Designing a minibinder for a PqqD family protein

The binder covers a largely helical face of its target, a PqqD family protein from Actinomycetes, and reaches onto neighbouring strands and loops. This surface mixes hydrophobic side chains with charged and polar ones. All structures and binding effects described here are inferred by computation, and none has been observed experimentally.

Target sequence: MRTTPAPGVTSRILENGHLELFVGDTGRRLQWGRVSAAVWIALRQHRGQCTAAADMLADLWDIDRINMRTEVEIRVDEWCDAGLMCRERD

Starting binder, 81 residues: SNLQVAVIVNKKDIVSVLVEDGDKSSTFKAKAGSKDDKASVKKKKTKEGTEYTIKFTTDKGEITVKAISKDGDVIKIKIEN

Here is the predicted structure of the unmutated complex.
Amino acid sequence: MRTTPAPGVTSRILENGHLELFVGDTGRRLQWGRVSAAVWIALRQHRGQCTAAADMLADLWDIDRINMRTEVEIRVDEWCDAGLMCRERD
Amino acid sequence: SNLQVAVIVNKKDIVSVLVEDGDKSSTFKAKAGSKDDKASVKKKKTKEGTEYTIKFTTDKGEITVKAISKDGDVIKIKIEN
């Protein structure tokens, strides 16, 4: 599965380590914690490939790959449900 | 360019860093007190928590990131350049 940020959504890492997503069309700002910040960046690094991002994080943090894939999927589902991320077909 | 850094610290003082710098990215980990060709990490106790000073090189030069961790959680990140 491959994902992309929704159109008009930009991101930054705040001084407290949180992920801030900004929706340019509405002016909304939303925050997630430090692990979500890492997941977001990992997805960007891996062209939105969820498994590749999850496996890199699992190796980086010495976490079981199945558990890390689940953590990434939960966050992707949340971002997609909020209109902040899109899933690509195929 | 738009430099973004995520920092996670574990209980063994291993610092994980994910970097986005426009079209370029890098990810590494290092234990505090170590130095290699890609990065160095030092730690210092402060009143706010444990401060990690992370230095790494990009094609635009050396970047210094300071992260403060309290109770195993990073609570402050500052990029110095």
């Amino acid at each position: 599965m491959r994902t992309t940020p929704a159109p008009g959504v930009t991101s930054r890492i705040l001084e407290n380590g949180h992920l801030e997503l900004f929706v340019g069309d509405t002016g909304r700002r939303l925050q997630w914690g430090r692990v979500s910040a890492a997941v977001w960046i990992a997805l960007r690094q891996h062209r939105g490939q969820c498994t590749a991002a999850a496996d890199m994080l699992a190796d980086l943090w010495d976490i079981d790959r199945i558990n890390m894939r689940t953590e990434v999927e939960i966050r992707v589902d949340e971002w997609c449900d909020a209109g902040l991320m899109c899933r690509e077909r195929d | 360019s738009n430099l973004q850094v995520a920092v996670i610290v574990n209980k063994k003082d291993i610092v994980s860093v994910l970097v986005e710098d426009g079209d370029k990215s890098s990810t590494f980990k290092a234990k505090a007190g170590s130095k290699d060709d890609k990065a160095s990490v030092k730690k210092k106790k402060t009143k706010e928590g444990t401060e990690y000073t992370i230095k790494f090189t990009t094609d635009k030069g050396e970047i210094t990131v300071k992260a403060i961790s309290k109770d195993g959680d990073v609570i402050k990140i500052k990029i110095e350049n």

Each candidate is compared with the parent sequence, the best design so far, and its swaps are carried forward only if it improves on that parent. Swaps always refer to binder positions.

1. What does K29G/I75W do? Binder Lys29, on strand 3, rests on target Leu60, hydrogen-bonds to its backbone and forms a salt bridge with Asp62, while Ile75, on strand 7, grazes target Glu15 and Asn16. Predicted binding is sharply reduced. Gly29 only brushes Leu60, and Trp75 adds no contact. Binder Lys12 now pairs with Asp62, but apparently cannot offset the lost lysine and lost packing at target Ala38 and Leu60.

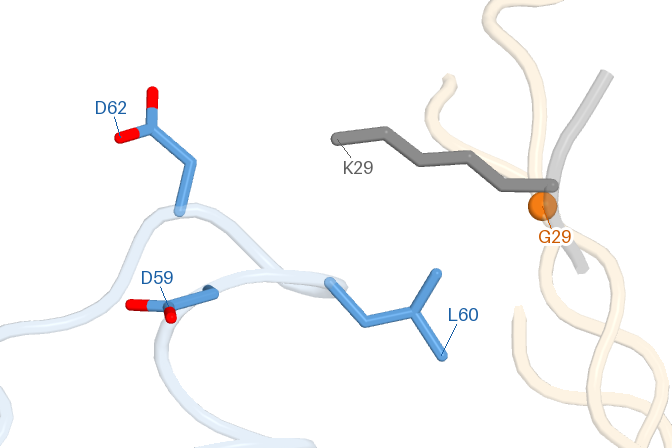
K29G beside target Asp59, Leu60 and Asp62, with the old side chain gray, the new one orange and target residues blue. Throughout, dashed lines are the polar contacts of just the one model drawn; a bond that most other predictions lack is treated as absent in the text.

2. How does S16Y/I75V fare? Binder Ser16, on strand 2, touches target Leu60 and hydrogen-bonds to Trp61; Ile75 is peripheral. The result is a large reduction in predicted binding. Tyr16 lies against both target residues without the hydrogen bond, and Val75 remains peripheral. Strand 3 loses hydrogen bonds to target Gln45 and Leu60, suggesting that the ring displaces the sheet.

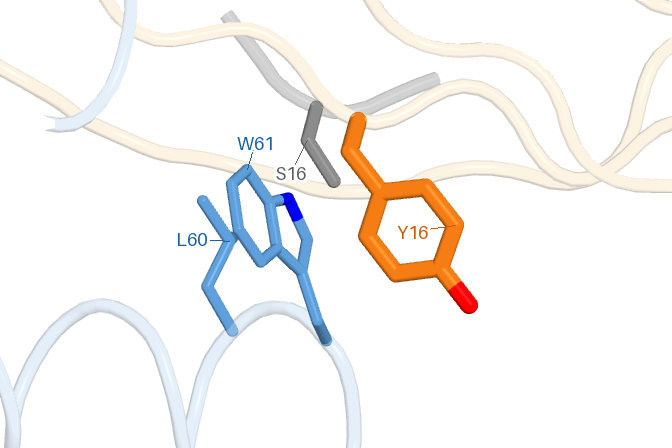
S16Y with target Leu60 and Trp61.

3. What follows from K29Y/D73R? Binder Lys29 holds target Leu60 and Asp62, whereas Asp73, on strand 7, has no lasting partner. Predicted binding is greatly reduced, and the binder cannot be placed reliably. Tyrosine cannot form the lysine's salt bridge, which may contribute.

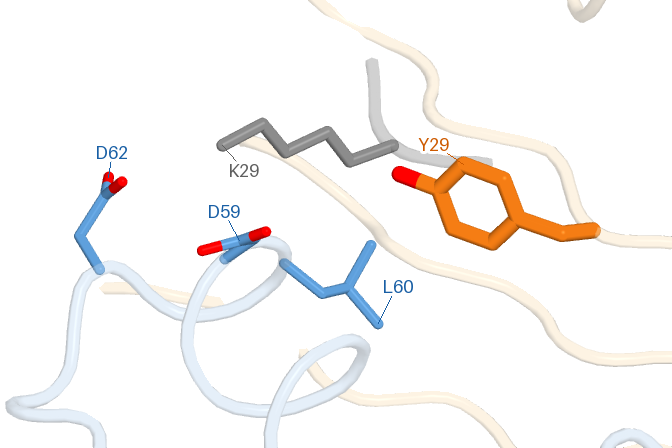
K29Y laid onto the parent's pose, near target Asp59, Leu60 and Asp62.

4. And K29Y/K76E? The same Lys29 swap now accompanies a charge reversal at binder Lys76, which skims target Glu15 and Asn16 from strand 7. Again predicted binding is heavily reduced, with no dependable pose. The shared tyrosine is a suspect, though Glu76 could also repel Glu15.

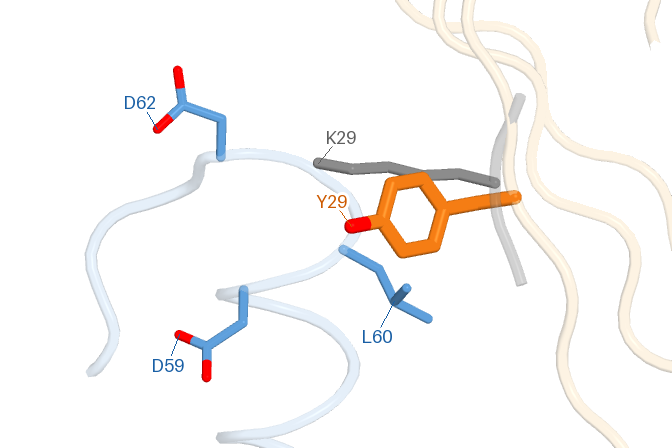
K29Y with target Asp59, Leu60 and Asp62.

5. What happens with D73R/I75Q? Binder Asp73 has no regular contact, and Ile75 lightly touches target Glu15 and Asn16. Predicted binding is reduced. Arg73 finds no partner, and Gln75 only grazes target Asn16 and Arg34. Binder Ile8 shifts from Arg34 toward Leu60, and Leu18 leaves target Ala38 and Leu60. Extra positive charge near Arg34 may unsettle the fit.

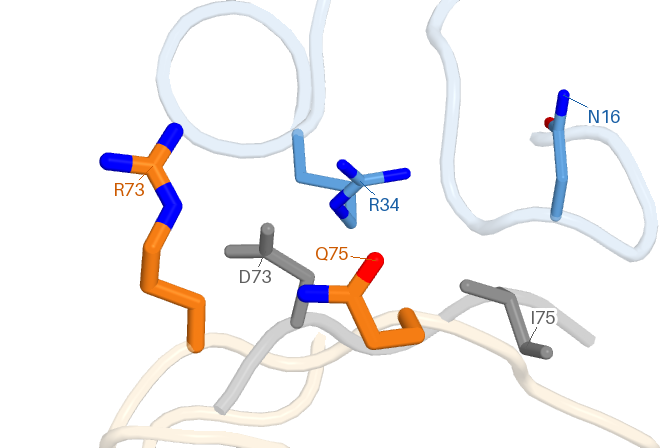
D73R/I75Q with target Asn16 and Arg34.

6. What is the effect of A6P/S16A? Binder Ala6, on strand 1, sits against target Ala38, and Ser16 hydrogen-bonds to target Trp61. Predicted binding is much reduced, and the pose is uncertain. Proline lacks the backbone NH that strands use for pairing, and alanine lacks serine's hydroxyl, so either could be responsible.

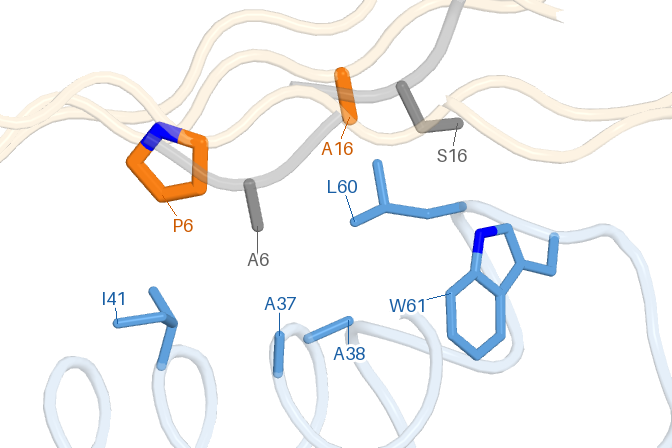
A6P/S16A with target Ala37, Ala38, Ile41, Leu60 and Trp61.

7. Does D36S/D73E matter? Neither binder Asp36, in a loop, nor Asp73 touches the target consistently. Predicted binding is improved, and this candidate becomes the parent sequence. Ser36 stays clear, but Glu73 lies against target Arg34 and forms a salt bridge with it. Glutamate's extra methylene plausibly supplies the reach, although the swaps are not tested separately.

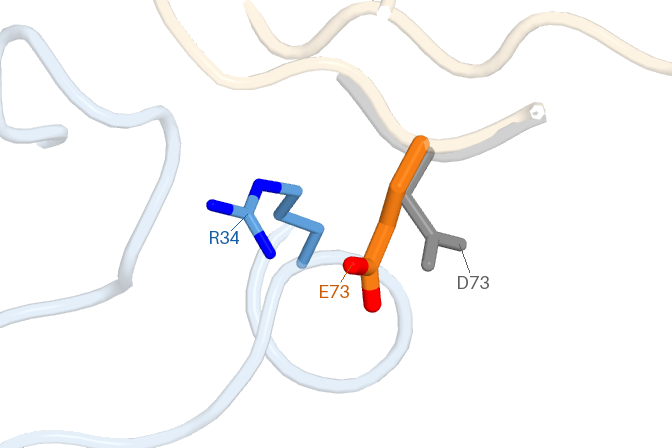
D73E with target Arg34.

8. What does T27L/E73G bring? Binder Thr27, on strand 3, hydrogen-bonds to target Gln45 and nestles against Met56 and Leu60; Glu73 pairs with target Arg34. Predicted binding is steeply reduced, and no trustworthy pose emerges. The swaps remove both a hydroxyl and a carboxylate, probably costing polar anchors in separate parts of the interface.

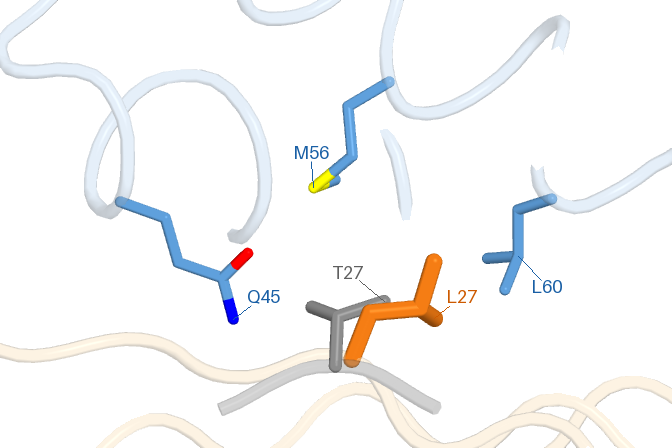
T27L laid onto the parent's pose, near target Gln45, Met56 and Leu60.

9. How does L18Y/K76I compare? Binder Leu18, on strand 2, fits among target Ala38, Ile41, Ala42 and Leu60, while Lys76 skims Glu15 and Asn16. A large reduction in predicted binding follows, with the placement unresolved. Tyrosine may be too bulky and polar for this hydrophobic patch, though Ile76 may share the blame.

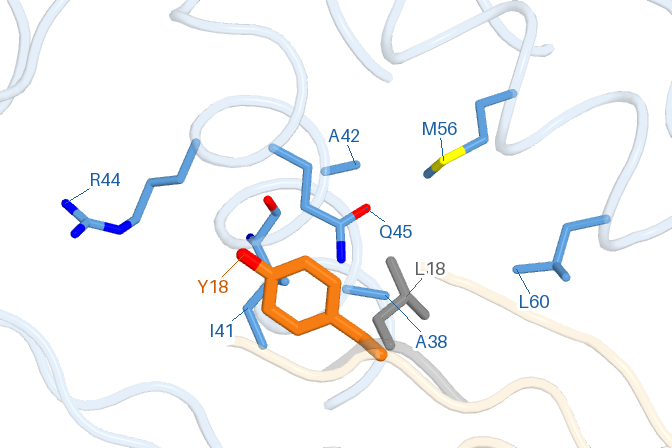
L18Y laid onto the parent's pose, among target Ala38, Ile41, Ala42, Arg44, Gln45, Met56 and Leu60.

10. What about Q4R/K29L? In this parent, binder Gln4, on strand 1, touches target Arg12 and hydrogen-bonds to the Ile13 backbone; Lys29 bonds to the backbone of target Asp59 and Leu60. Predicted binding is strongly reduced, leaving no credible pose. Arg4 would bring positive charge near target arginines, and leucine cannot supply the lysine's side-chain hydrogen bonds.

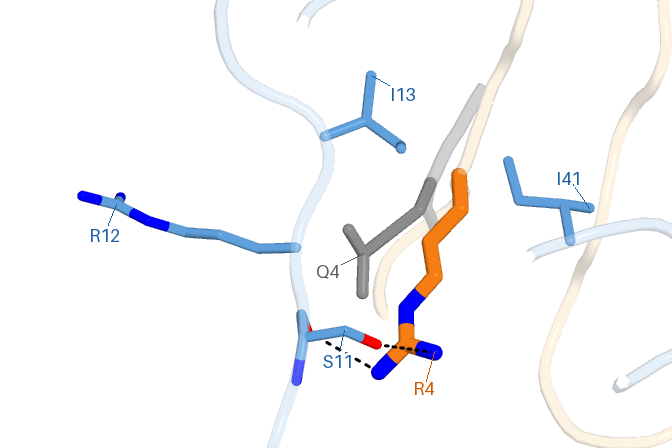
Q4R with target Ser11, Arg12, Ile13 and Ile41.

11. What comes of S16R/S25T? Binder Ser16 meets target Leu60 and Trp61, and Ser25, on strand 3, leans on target Gln45. Predicted binding is reduced by a wide margin, and the arrangement is uncertain. Arginine, like tyrosine earlier, may overcrowd position 16, but the threonine's part is unknown.

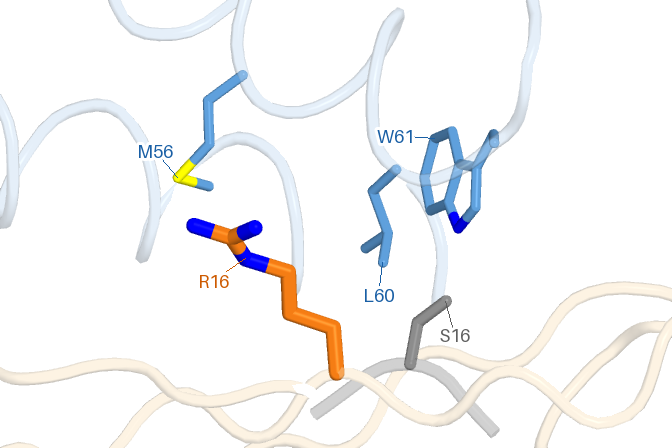
S16R with target Met56, Leu60 and Trp61.

12. Where does Q4F/I8T lead? Binder Gln4 contacts target Arg12 and Ile13, and Ile8, also on strand 1, lies against target Arg34 and Trp61. The candidate has greatly reduced predicted binding and no reliable pose. A rigid ring may fit poorly at position 4, while threonine offers Trp61 less hydrophobic surface.

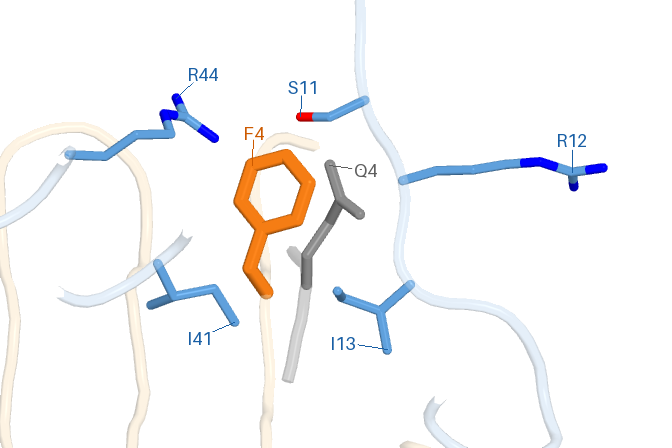
Q4F with target Ser11, Arg12, Ile13, Ile41 and Arg44.

13. What does A6E/E20P change? Binder Ala6 faces target Ala38, and Glu20, on strand 2, forms a salt bridge with target Arg44. Predicted binding is severely reduced, and the binder's position is unclear. Glu6 would push a charge into a tight nonpolar spot, while Pro20 removes the acid and may distort its strand.

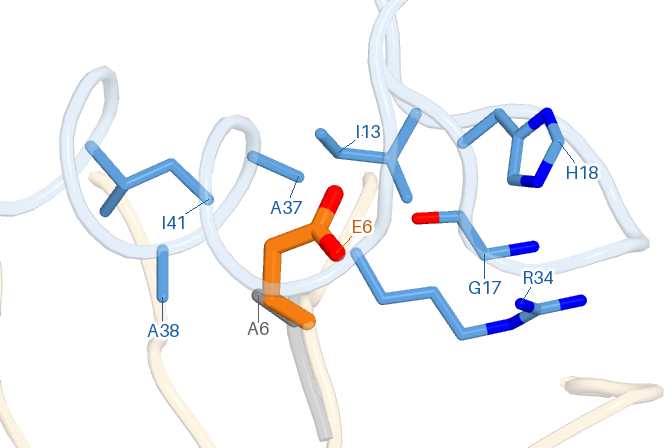
A6E laid onto the parent's pose, near target Ile13, Gly17, His18, Arg34, Ala37, Ala38 and Ile41.

14. How does Q4M/A30L turn out? Binder Gln4 touches target Arg12 and the Ile13 backbone; Ala30, on strand 3, has no steady partner. Predicted binding is improved, making this the parent sequence. Met4 settles against target Ser11, Ile13, Ile41 and Arg44, while Leu30 stays off the target. The flexible, nonpolar methionine probably fills this site better, although Leu30 could help indirectly. The gain comes despite losing the Arg44 salt bridge and some packing at target Ala38 and Arg34.

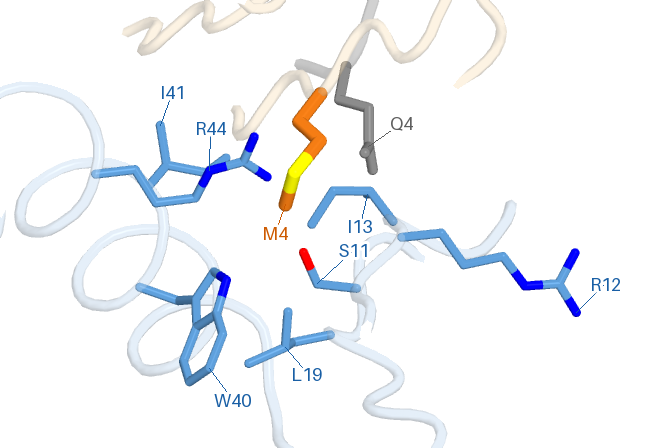
Q4M with target Ser11, Arg12, Ile13, Leu19, Trp40, Ile41 and Arg44.

15. What results from E20G/V74L? Binder Glu20 rests against target Arg44, and Val74, on strand 7, hydrogen-bonds through its backbone to target Arg34. Predicted binding is reduced. Gly20 merely brushes target Ile41, and Leu74 touches Arg34 without the hydrogen bond. Both losses may matter, and both swaps introduce residues less inclined to form strands.

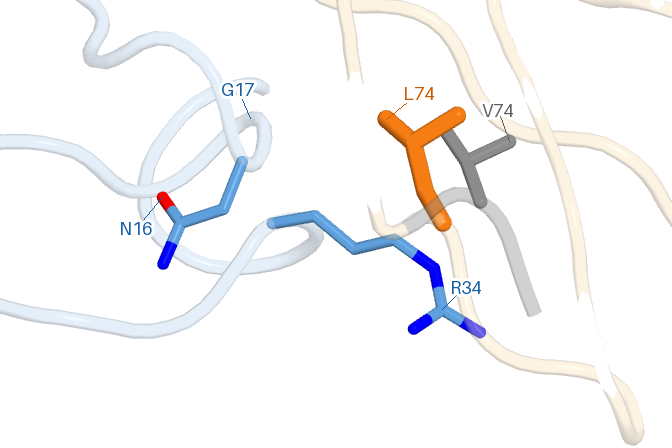
V74L with target Asn16, Gly17 and Arg34.

16. What about V19L/I79V? Binder Val19, on strand 2, hydrogen-bonds through its backbone to target Gln45; Ile79, on strand 7, makes no regular contact. With predicted binding improved, this candidate becomes the parent sequence. Binder Leu19 keeps the backbone bond and Val79 stays clear, so their own contacts do not explain the gain. Binder Ser25 now hydrogen-bonds to Gln45, and Lys29 to the target's Asp59 backbone, suggesting a subtle resettling of the sheet.

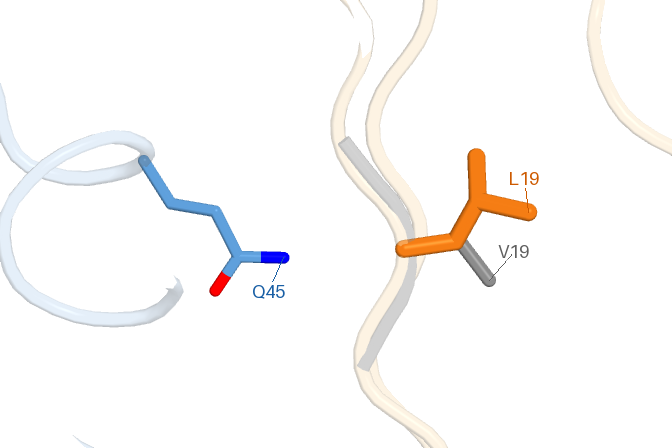
V19L with target Gln45.

17. What does M4L/K76V do? Binder Met4 now contacts target Ser11, Arg12, Ile13, Trp40, Ile41 and Arg44, and Lys76 forms a salt bridge with target Glu15. Predicted binding is sharply reduced, with no convincing pose. Branched leucine may not reach where methionine does, and valine cannot pair with Glu15.

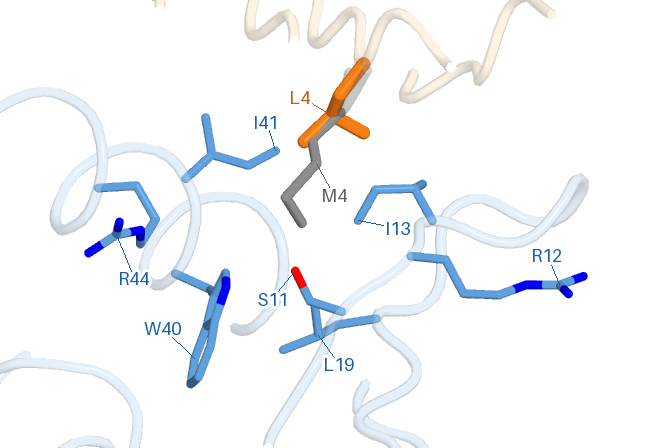
M4L with target Ser11, Arg12, Ile13, Leu19, Trp40, Ile41 and Arg44.

18. How does M4Q/K76S fare? It replaces the same binder residues, Met4 beside target Trp40 and Lys76 beside target Glu15, with polar ones. Here predicted binding is reduced. Gln4 hydrogen-bonds to target Ser11 and touches Ile13 and Ile41, but misses Arg12, Trp40 and Arg44. Ser76 only skims Glu15 and Asn16. The bonds to Ser11 seemingly cannot repay the lost packing and salt bridge.

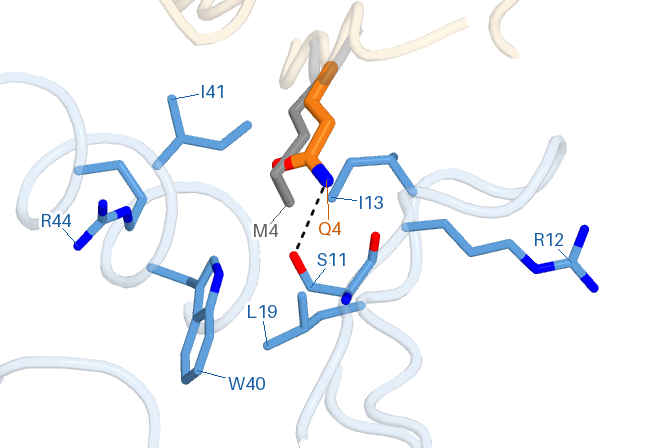
M4Q with target Ser11, Arg12, Ile13, Leu19, Trp40, Ile41 and Arg44.

19. What follows from N2D/M4K? Binder Asn2, in a loop, hydrogen-bonds to the target's Ser11 backbone, and Met4 reaches across to target Trp40 and Arg44. The swaps leave predicted binding reduced. Asp2 loses its contact, perhaps because it lacks asparagine's amide donor. Lys4 keeps Ser11, Ile13 and Ile41 but loses Trp40, Arg12 and Arg44, whose positive charges may repel it.

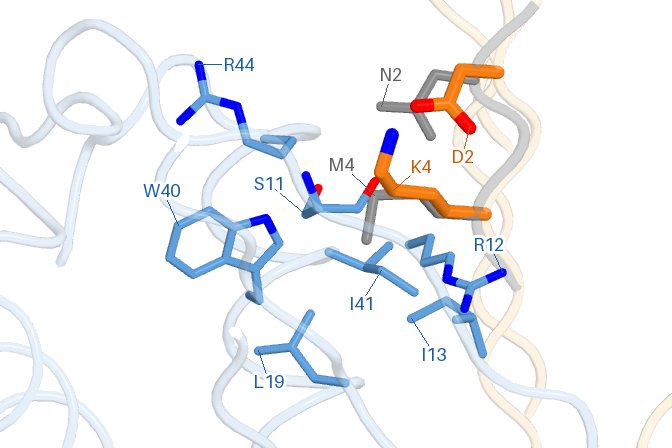
N2D/M4K with target Ser11, Arg12, Ile13, Leu19, Trp40, Ile41 and Arg44.

The best design is candidate 16, which carries Q4M/V19L/A30L/D36S/D73E/I79V. Its predicted binding is greatly improved over the start, and its interface is modelled with confidence.

Final sequence: SNLMVAVIVNKKDIVSVLLEDGDKSSTFKLKAGSKSDKASVKKKKTKEGTEYTIKFTTDKGEITVKAISKDGEVIKIKVEN

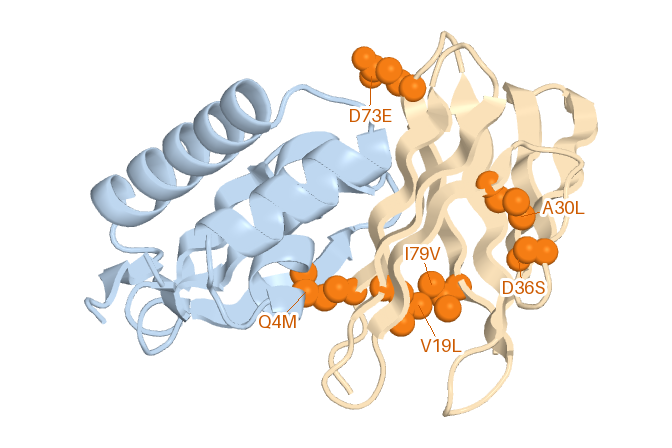
The final complex, with the target pale blue, the binder pale orange and side chains that differ from the start as orange spheres.

Because every swap comes paired with another, preferences at single positions remain inferences. The predictions favor a hydrophobic centre on the binder: flexible Met4 beside target Ile13, Trp40 and Ile41, small Ala6 against Ala38, Ile8 against Trp61, and Leu18 against Ile41, Ala42 and Leu60. Binder position 16 appears to suit a small polar residue such as serine.

Around that centre, they favor matched polar partners. Binder Ser25 and Thr27, with the backbone of positions 19 and 26, hydrogen-bond to target Gln45. Binder Lys29, Glu73 and Lys76 pair with target Asp62, Arg34 and Glu15 respectively, and Glu20 lies against Arg44. Binder Asn2 bonds to target Ser11, while the backbone of Val74 and Ile77 holds target Arg34 and Glu15. The predictions argue against proline in the contacting strands, bulky residues at binder positions 16 and 18, positive charge at 4 or 73, and removal of the lysines at 29 and 76.